# Side-chain changes in a minibinder against ribulose-phosphate 3-epimerase

Target, ribulose-phosphate 3-epimerase from a Clostridiales bacterium: MIFLSPSILAANFTMLGEQVAAAQKGGADFIHIDVMDGHFVPNISIGFPVIESLVKHFSIPLDVHLMISNPEKYATRFCEAGADYLTFHLETMKNPAPLINEIRSRGVHPSLSLRPATPIEAVFPYLDIIDMVLIMTVEPGYGGQSLIPYTLDKVRALRAEADRRGLHDFKIEIDGGVRLENIAVTTEAGANVIVMGTAVFSEHDIPAALDKLRKEAQRGAELRNKA

Starting design, an 89-residue minibinder: PTPEEREKGSKLREKVIKIPQNYVEQVVEKARKGGEKARKLAEAVLNDLEQVKEFLVDFFEDLGVSEEQLEEFRRIWNELMQALREVLA

This is the structural model for those sequences.
């Protein structure tokens, strides 16, 4: 099953409520929220007030991605703010298991993310205690980048490892550079949670854009199943 | 670590170095030709390499990679970062 997670980082914040409503109408499975602290990445984005406002007005699940240097300091607050999935970067700590367990104990789905340069094998010890892995397909901290091709090899390797363990529906999320033209390649590689920014929010007809993106994502997944 | 585990860690270290080397070479070449987009990409790649360096050292150490191989990793990683810094100067 393919999950679409439009990233509000690419939304027009003066029209955020309208654009999130359009994404929900278009059948988005999540709303992706990129939290940046200016230390882990050279950018500052959004945090608690935006999440709290979205929870107040929408029931669509929130896919929160923490690009912050100290996720253990803030994770409880993001869970309380209304995150449904809470992703933090593996590179921020040597032993992520205590934080993973804390997130789950609060009824939130724990997830780990990896920078492009981080080998996918680094996440393998944690696959049995997390619900998702987010593989960055661009360098984190900036929008508008092209997808980095070698990161799709990390997607393929993770899907193969999950399949070997019998985790056939394991959520593999990708974030960065996905467009209508390449989304099928990403799902053929084994990604099943697809973050999209401008491919959704820069479109005049957001529901129509999501419909086209879903059809292409499904085509890629079908190609993988035939191989 | 066992000899088998050391060998596995050594091979993974080579893979982790080789793939970014190829990508950094492409990024540096594009940035030398100029343009705002190519330079922003080079800055982003440099930040990524800076942010992951000590994590990777710890990861390889836990896999039993020798201190000599860890020092070699640091040297090569610093060279990649320096190539990006030079083109951004």
């Amino acid at each position: 099953m393919i999950f679409l997670s439009p990233s509000i980082l690419a939304a027009n914040f003066t029209m955020l409520g309208e654009q999130v409503a359009a994404a929900q109408k278009g059948g988005a499975d999540f709303i992706h929220i990129d939290v940046m602290d200016g230390h882990f990445v050279p950018n500052i984005s959004i945090g608690f007030p935006v999440i709290e406002s979205l929870v107040k007005h929408f029931s669509i699940p929130l896919d929160v991605h923490l690009m912050i240097s100290n996720p253990e300091k803030y994770a409880t607050r993001f869970c309380e703010a209304g995150a449904d999935y809470l992703t933090f970067h593996l590179e921020t700590m040597k032993n992520p298991a205590p934080l993973i367990n804390e997130i789950r104990s609060r009824g939130v789905h724990p997830s780990l993310s990896l920078r492009p340069a981080t080998p996918i094998e680094a996440v393998f010890p944690y696959l049995d205690i997390i619900d998702m892995v987010l593989i960055m397909t661009v360098e984190p901290g900036y929008g508008g980048q092209s997808l980095i091709p070698y990161t799709l090899d990390k997607v393929r390797a993770l899907r193969a490892e999950a399949d070997r363990r019998g985790l056939h529906d394991f959520k593999i999320e990708i974030d960065g550079g996905v467009r209508l033209e390449n989304i099928a390649v990403t799902t053929e590689a084994g990604a099943n949670v697809i973050v999209m920014g401008t491919a959704v929010f820069s479109e005049h007809d957001i529901p129509a854009a999501l419909d086209k993106l879903r059809k292409e994502a499904q085509r890629g997944a079908e190609l993988r199943n035939k191989a | 670590p066992t000899p088998e585990e050391r060998e596995k860690g050594s091979k993974l270290r080579e893979k982790v170095i080789k793939i970014p080397q190829n990508y950094v070479e492409q990024v540096v070449e594009k940035a030398r030709k100029g343009g705002e987009k190519a330079r922003k990409l080079a800055e982003a790649v440099l930040n990524d390499l800076e942010q992951v360096k000590e994590f990777l050292v710890d990861f390889f150490e836990d896999l039993g990679v020798s201190e000599e191989q860890l020092e070699e990793f640091r040297r090569i990683w610093n060279e990649l970062m320096q190539a990006l810094r030079e083109v951004l100067a």

The site spanned the target's loop from Arg115 to Pro119, the helical residues Glu121 and Ala122, and a nearby stretch including Glu139, Tyr142, Ile148 and Tyr150. Target Phe40, Leu90, Glu91 and Lys94 also bordered it. The binder met this surface mainly with its first two helices, while its third contributed Trp77.

All structures and outcomes here were computed, and none was measured. Each mutant was made from the working design, the best one up to that point, and compared with it.

## Val45 to Lys and Asp48 to Ile

According to the model, changing Val45 to Lys and Asp48 to Ile likely diminished binding. Both sat in binder helix 2, against target Glu139. Asp48 had also formed a salt bridge with target Arg115 and a hydrogen bond to the backbone of target Ala117. Ile48 could make neither and merely rested on the arginine, while Lys45 touched the glutamate without forming a salt bridge. The pose shifted, and binder Ile19 and Tyr23 lost their contacts with target Tyr150 and Ile148, respectively. Either change could have been responsible, and neither was kept.

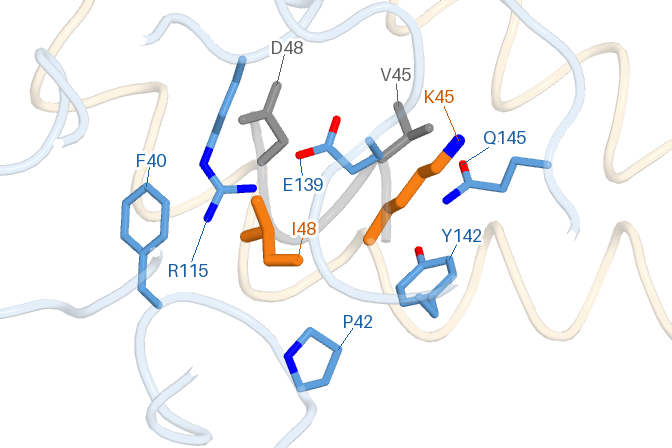
Asp48 to Ile and Val45 to Lys near target Arg115 and Glu139, with the old binder laid onto the new pose, old side chains in gray, new ones in orange and target residues in blue. Each close-up shows one of several predicted models, with close polar atoms joined by dashes; only those that persist from model to model count as bonds in the text.

## Gln69 to Glu and Gln82 to Glu

No effect on affinity was expected from Gln69 to Glu with Gln82 to Glu. Both lay in binder helix 3 and had no steady contact with the target before or after, which probably explained why the added charge mattered little. The working design stayed as it was.

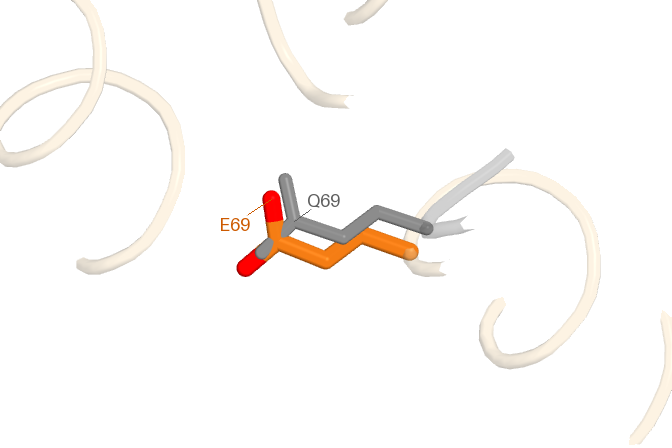
Gln69 to Glu, with no target residue close enough to be drawn.

## Val45 to Lys and Gln51 to Glu

Given Val45 to Lys and Gln51 to Glu, predicted binding dropped sharply. Gln51, in binder helix 2, had packed against target Phe40 and Arg115 and hydrogen-bonded to the backbone of target His39. Glu51, lacking the amide's hydrogen-bond donor, only grazed the histidine and phenylalanine. Lys45 again lay against target Glu139, and the salt bridge from binder Asp62 to target Lys94 disappeared. The pair was discarded.

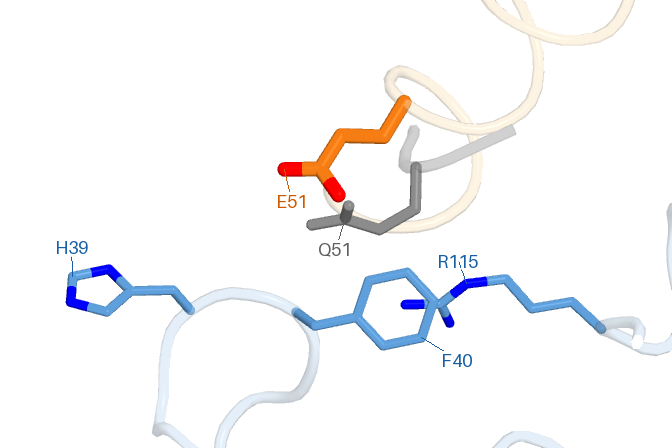
Gln51 to Glu beside target His39, Phe40 and Arg115.

## Tyr23 to Lys and Val52 to Ala

Changing Tyr23 to Lys and Val52 to Ala seemed to hurt modelled binding. The ring of Tyr23, in binder helix 1, had covered target Ile148 and Tyr150, and Lys23 exchanged this for a salt bridge with target Glu139. In helix 2, Ala52 no longer reached target Arg115 as the valine had. An exposed ion pair plausibly could not repay the lost packing, and both changes were dropped.

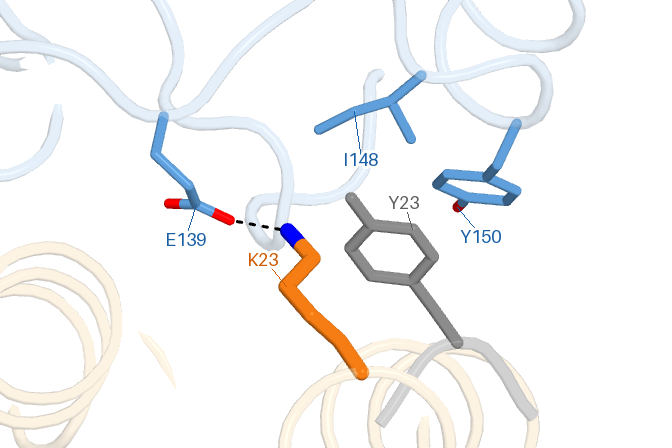
Tyr23 to Lys with target Glu139, Ile148 and Tyr150.

## Ala44 to Leu and Asp48 to Tyr

The mutant with Ala44 to Leu and Asp48 to Tyr was predicted to engage the target far less strongly than the working design did. Leu44, in binder helix 2, kept the alanine's contacts with target Glu139 and Tyr142 and reached target Pro42. Tyr48 lay on target Arg115 but lost the aspartate's polar bonds. The pose moved, and binder Leu12, Val52 and Phe55 each lost contact with part of the site. The added bulk may have pushed the helix out of place. Neither change was kept.

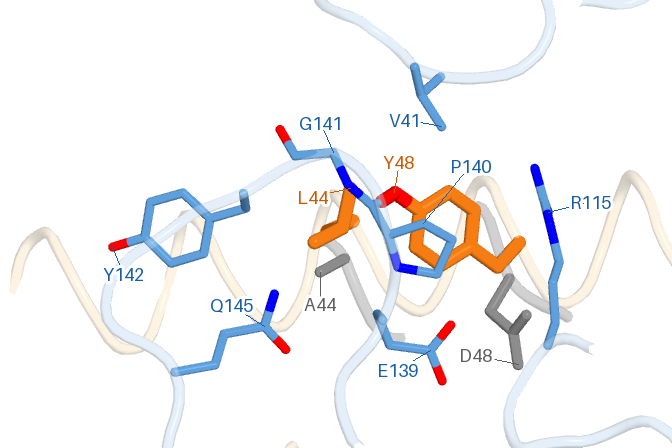
Asp48 to Tyr and Ala44 to Leu near target Arg115, Glu139 and Tyr142.

## Val16 to Ile and Phe59 to Tyr

With Val16 to Ile and Phe59 to Tyr, the binder gripped the target about the same in the model. Ile16, in binder helix 1, still touched target Pro119, and Tyr59, in helix 2, still lay on target Pro119 and Ala122. The extra methyl and hydroxyl groups found no new partners, and the working design was unchanged.

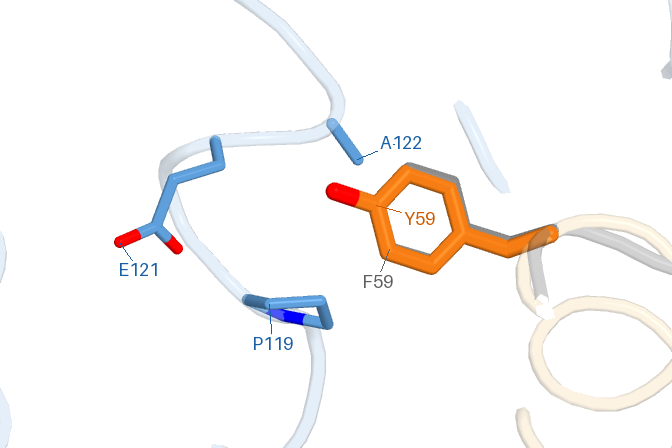
Phe59 to Tyr beside target Pro119, Glu121 and Ala122.

## Pro20 to Gln and Val45 to Ala

The model indicated that Pro20 to Gln with Val45 to Ala likely enhanced binding greatly. Pro20, in binder helix 1, had made no steady target contact, whereas Gln20 packed on target Ala117 and hydrogen-bonded to target Tyr150. Glutamine also suits a helix better, since proline lacks a backbone NH. Ala45 gave up the valine's contact with target Glu139, perhaps leaving helix 2 room to settle. The credit could not be divided between them, and this mutant became the working design.

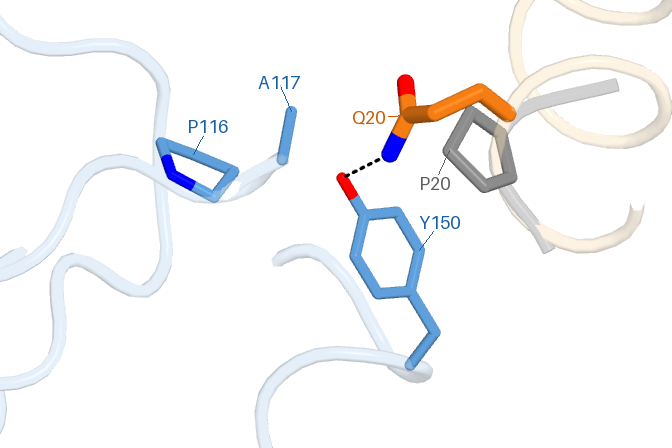
Pro20 to Gln beside target Pro116, Ala117 and Tyr150.

## Gln51 to Asp and Phe55 to Leu

The expected effect on affinity of Gln51 to Asp with Phe55 to Leu was detrimental. Gln51 had packed on target Arg115, and Asp51 added a salt bridge to it but brought negative charge close to target Glu91. Phe55, in binder helix 2, had filled a patch formed by target Leu90, Glu91, Thr118 and Ala122, of which Leu55 reached only the glutamate. Binder Asn47 and Asp48 also lost hydrogen bonds to target Glu139, and binder Asp62 lost its salt bridge. Repulsion and poorer filling may both have contributed, and the pair was dropped.

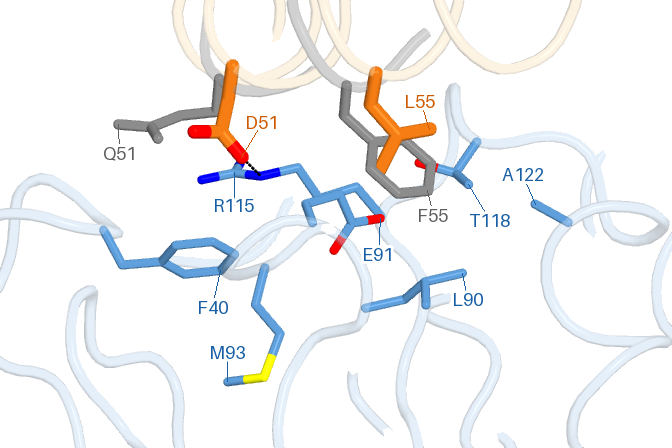
Phe55 to Leu and Gln51 to Asp among target Leu90, Glu91, Arg115, Thr118 and Ala122.

## Leu12 to Phe and Asp48 to Gly

Given Leu12 to Phe and Asp48 to Gly, computed binding stayed level. Phe12, in binder helix 1, rested on target Glu121 as the leucine had. Gly48 surrendered the salt bridge with target Arg115 and the hydrogen bonds with target Ala117 and Glu139. Removing a negative charge beside that glutamate may have offset the loss, so the aspartate looked less essential than its contacts implied. The working design was retained.

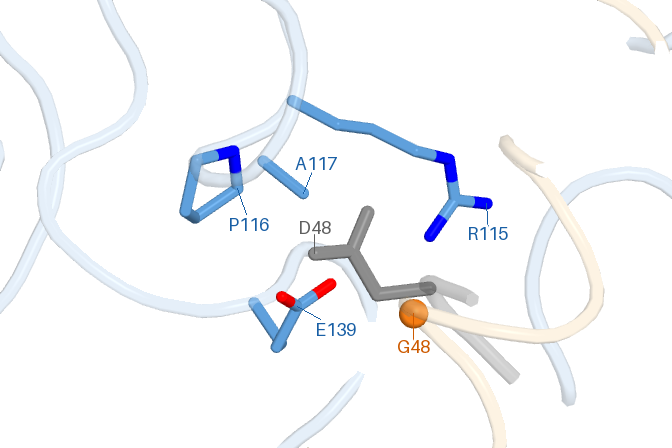
Asp48 to Gly near target Arg115, Pro116, Ala117 and Glu139.

## Leu56 to Asn and Gln69 to Glu

Changing Leu56 to Asn and Gln69 to Glu seemed to help predicted binding. Leu56, in binder helix 2, had packed on target Pro119. Asn56 kept that contact and added a hydrogen bond to the backbone of target Ala117, although the backbone of binder Asp48 lost its bond to target Glu139. Glu69 stayed clear of the target and had belonged to a neutral pair earlier, so the asparagine was the likelier cause. Both changes entered the working design.

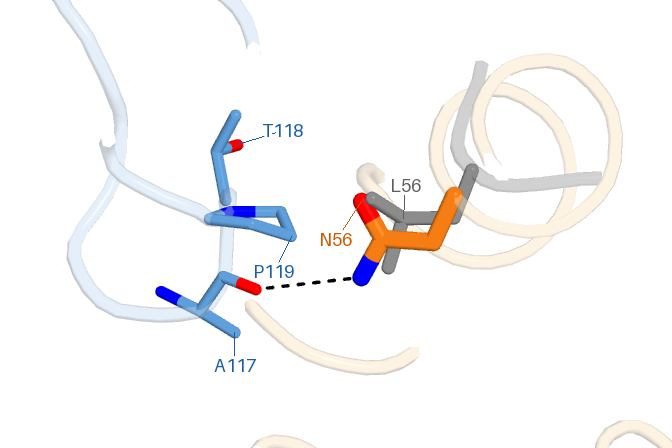
Leu56 to Asn against target Ala117, Thr118 and Pro119.

## Gln51 to Asn and Trp77 to Ile

The mutant with Gln51 to Asn and Trp77 to Ile was predicted to engage the target about as strongly as the working design did. Asn51, still a neutral amide, kept the contact with target Arg115. Ile77, in binder helix 3, lost the tryptophan's contact with target Ala117, while binder Val52 gained one with target Thr118. The tryptophan's contact thus appeared dispensable, but neither change was adopted.

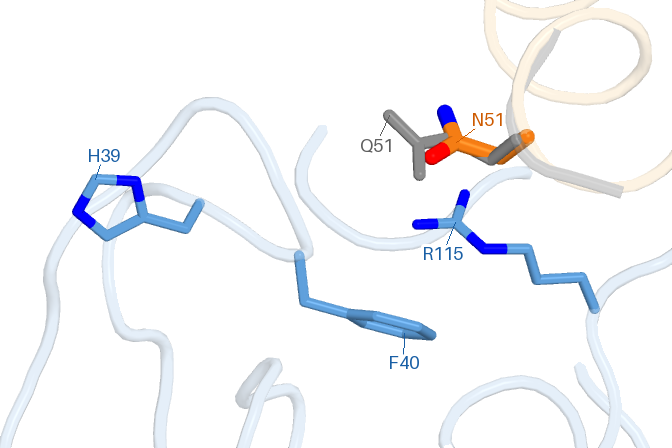
Gln51 to Asn near target His39, Phe40 and Arg115.

## Asp48 to Tyr and Phe55 to Ile

With Asp48 to Tyr and Phe55 to Ile, the modelled grip on the target was far worse. The mutant could not be placed reliably, so its contacts were unknown. It had replaced the aspartate bonded to target Ala117 and the ring lying between target Leu90 and Ala122. Crowding at the first site and a gap at the second were plausible but unconfirmed. The pair was discarded.

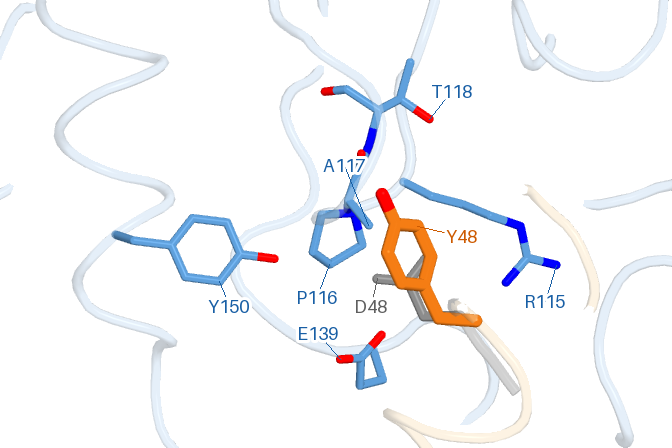
Asp48 to Tyr near target Arg115, Ala117 and Glu139, with the mutant laid onto the earlier design's pose.

## Gln51 to Asp and Asn56 to Tyr

By the model's account, Gln51 to Asp with Asn56 to Tyr likely diminished binding severely. Asp51 again formed a salt bridge with target Arg115, as did binder Asp48. Tyr56 traded the asparagine's contacts with target Ala117 and Pro119 for packing and hydrogen bonds on target Thr118. However, binder Asp48 stopped packing on target Pro116 and Ala117, and binder Val52 left the arginine. This suggested a disturbed fit along the loop that the new polar bonds could not repay. Neither change was kept.

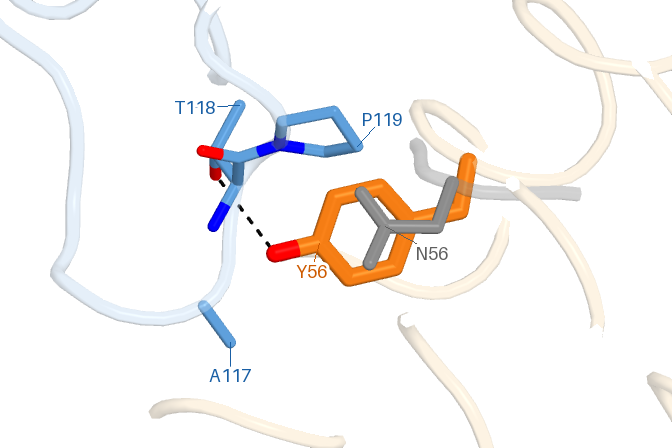
Asn56 to Tyr beside target Ala117, Thr118 and Pro119.

## Ala44 to Tyr and Asp48 to Trp

The expected effect on affinity of Ala44 to Tyr with Asp48 to Trp was strongly detrimental. Both rings kept the earlier packing, with Tyr44 also reaching target Gln145 and Trp48 reaching target Ile148. The hydrogen bond to target Ala117 vanished, but glycine had lost it too without a predicted penalty. The contacts therefore did not explain the drop, though crowding was possible. The working design stood.

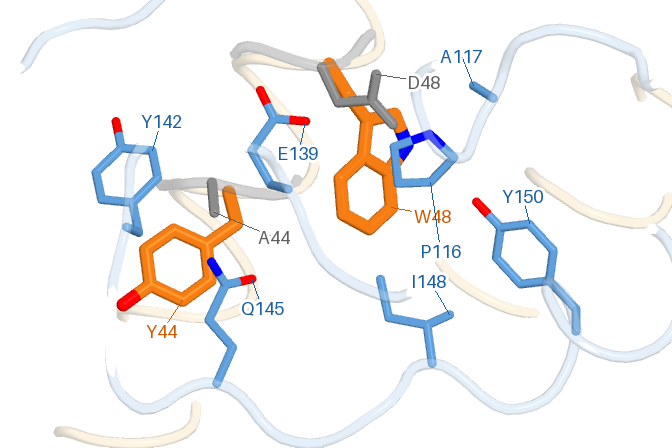
Asp48 to Trp and Ala44 to Tyr near target Ala117, Glu139, Tyr142, Gln145 and Ile148.

## Leu12 to Ala and Val16 to Glu

Given Leu12 to Ala and Val16 to Glu, predicted binding held steady. Ala12 only brushed target Glu121, where the leucine had packed. Glu16 lay on target Pro119 as the valine had, and binder Phe60 also came into contact with that proline. This part of binder helix 1 appeared tolerant of both size and charge. The changes were not carried forward.

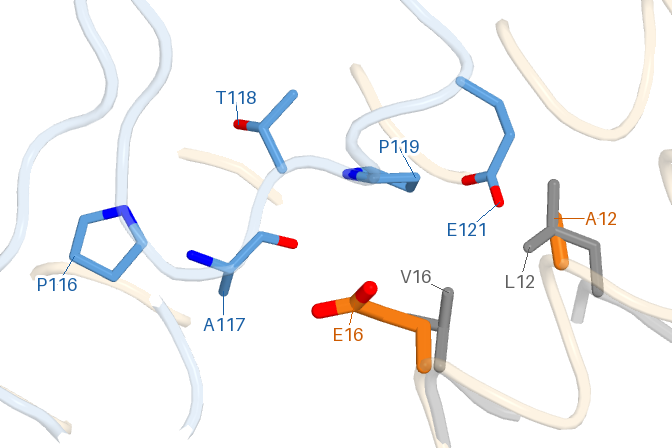
Val16 to Glu and Leu12 to Ala near target Pro119 and Glu121.

## Lys37 to Asp and Asp48 to Met

Changing Lys37 to Asp and Asp48 to Met seemed to do nothing to computed binding. Position 37, in binder helix 2, made no steady target contact with either side chain. Met48 kept the packing on target Pro116, Ala117 and Glu139, shedding both the hydrogen bond and the unfavorable charge, and binder Gln20 gained packing on target Tyr150. A flexible, unbranched chain apparently fitted where rings had not. The working design remained in place.

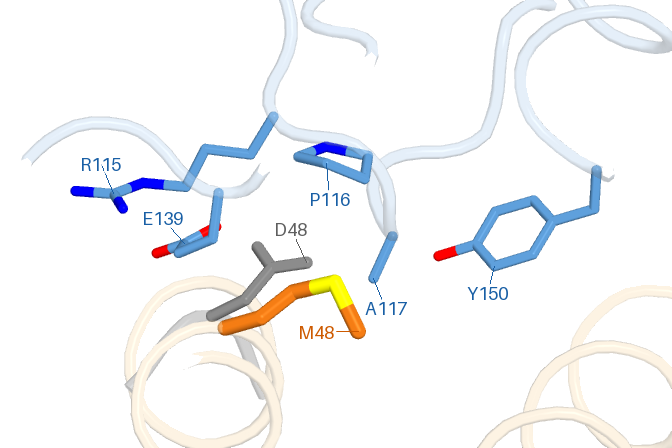
Asp48 to Met against target Pro116, Ala117 and Glu139.

## The resulting design

The best design overall carried Pro20 to Gln, Val45 to Ala, Leu56 to Asn and Gln69 to Glu. It was predicted to bind far better than the starting design, and its interface was modelled with confidence.

Final sequence: PTPEEREKGSKLREKVIKIQQNYVEQVVEKARKGGEKARKLAEAALNDLEQVKEFNVDFFEDLGVSEEELEEFRRIWNELMQALREVLA

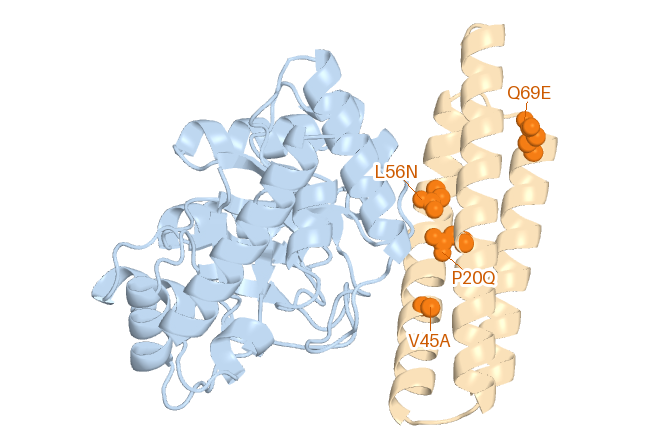
The whole final complex, with the target in pale blue, the binder in pale orange and the side chains that differ from the start as orange spheres.

## What this target wants from a binder

The predictions favored neutral amides that added hydrogen bonds while packing against the target's central loop: binder Gln20 toward target Tyr150, and binder Asn56 toward the backbone of target Ala117. Around these, they favored keeping binder Tyr23 on target Ile148 and Tyr150, binder Val52 on target Arg115, and binder Phe55 in the patch between target Leu90 and Ala122. Binder position 59 accepted either Phe or Tyr over target Pro119. Changes always came in pairs, so these preferences for individual positions remain inferences.

Near target Glu139, the predictions favored alanine at binder positions 44 and 45, and allowed Asp, Gly or Met at 48. Binder position 51 did best with Gln or Asn, while positions 12, 16 and 77 and the non-contacting positions tested were forgiving.

The binder changes to avoid, each found only in mutants with weaker predicted binding, were larger side chains at 44, lysine at 45, isoleucine or aromatic rings at 48, acids at 51, smaller side chains at 55 and tyrosine at 56. New salt bridges did not rescue the mutants that lost packing to gain them.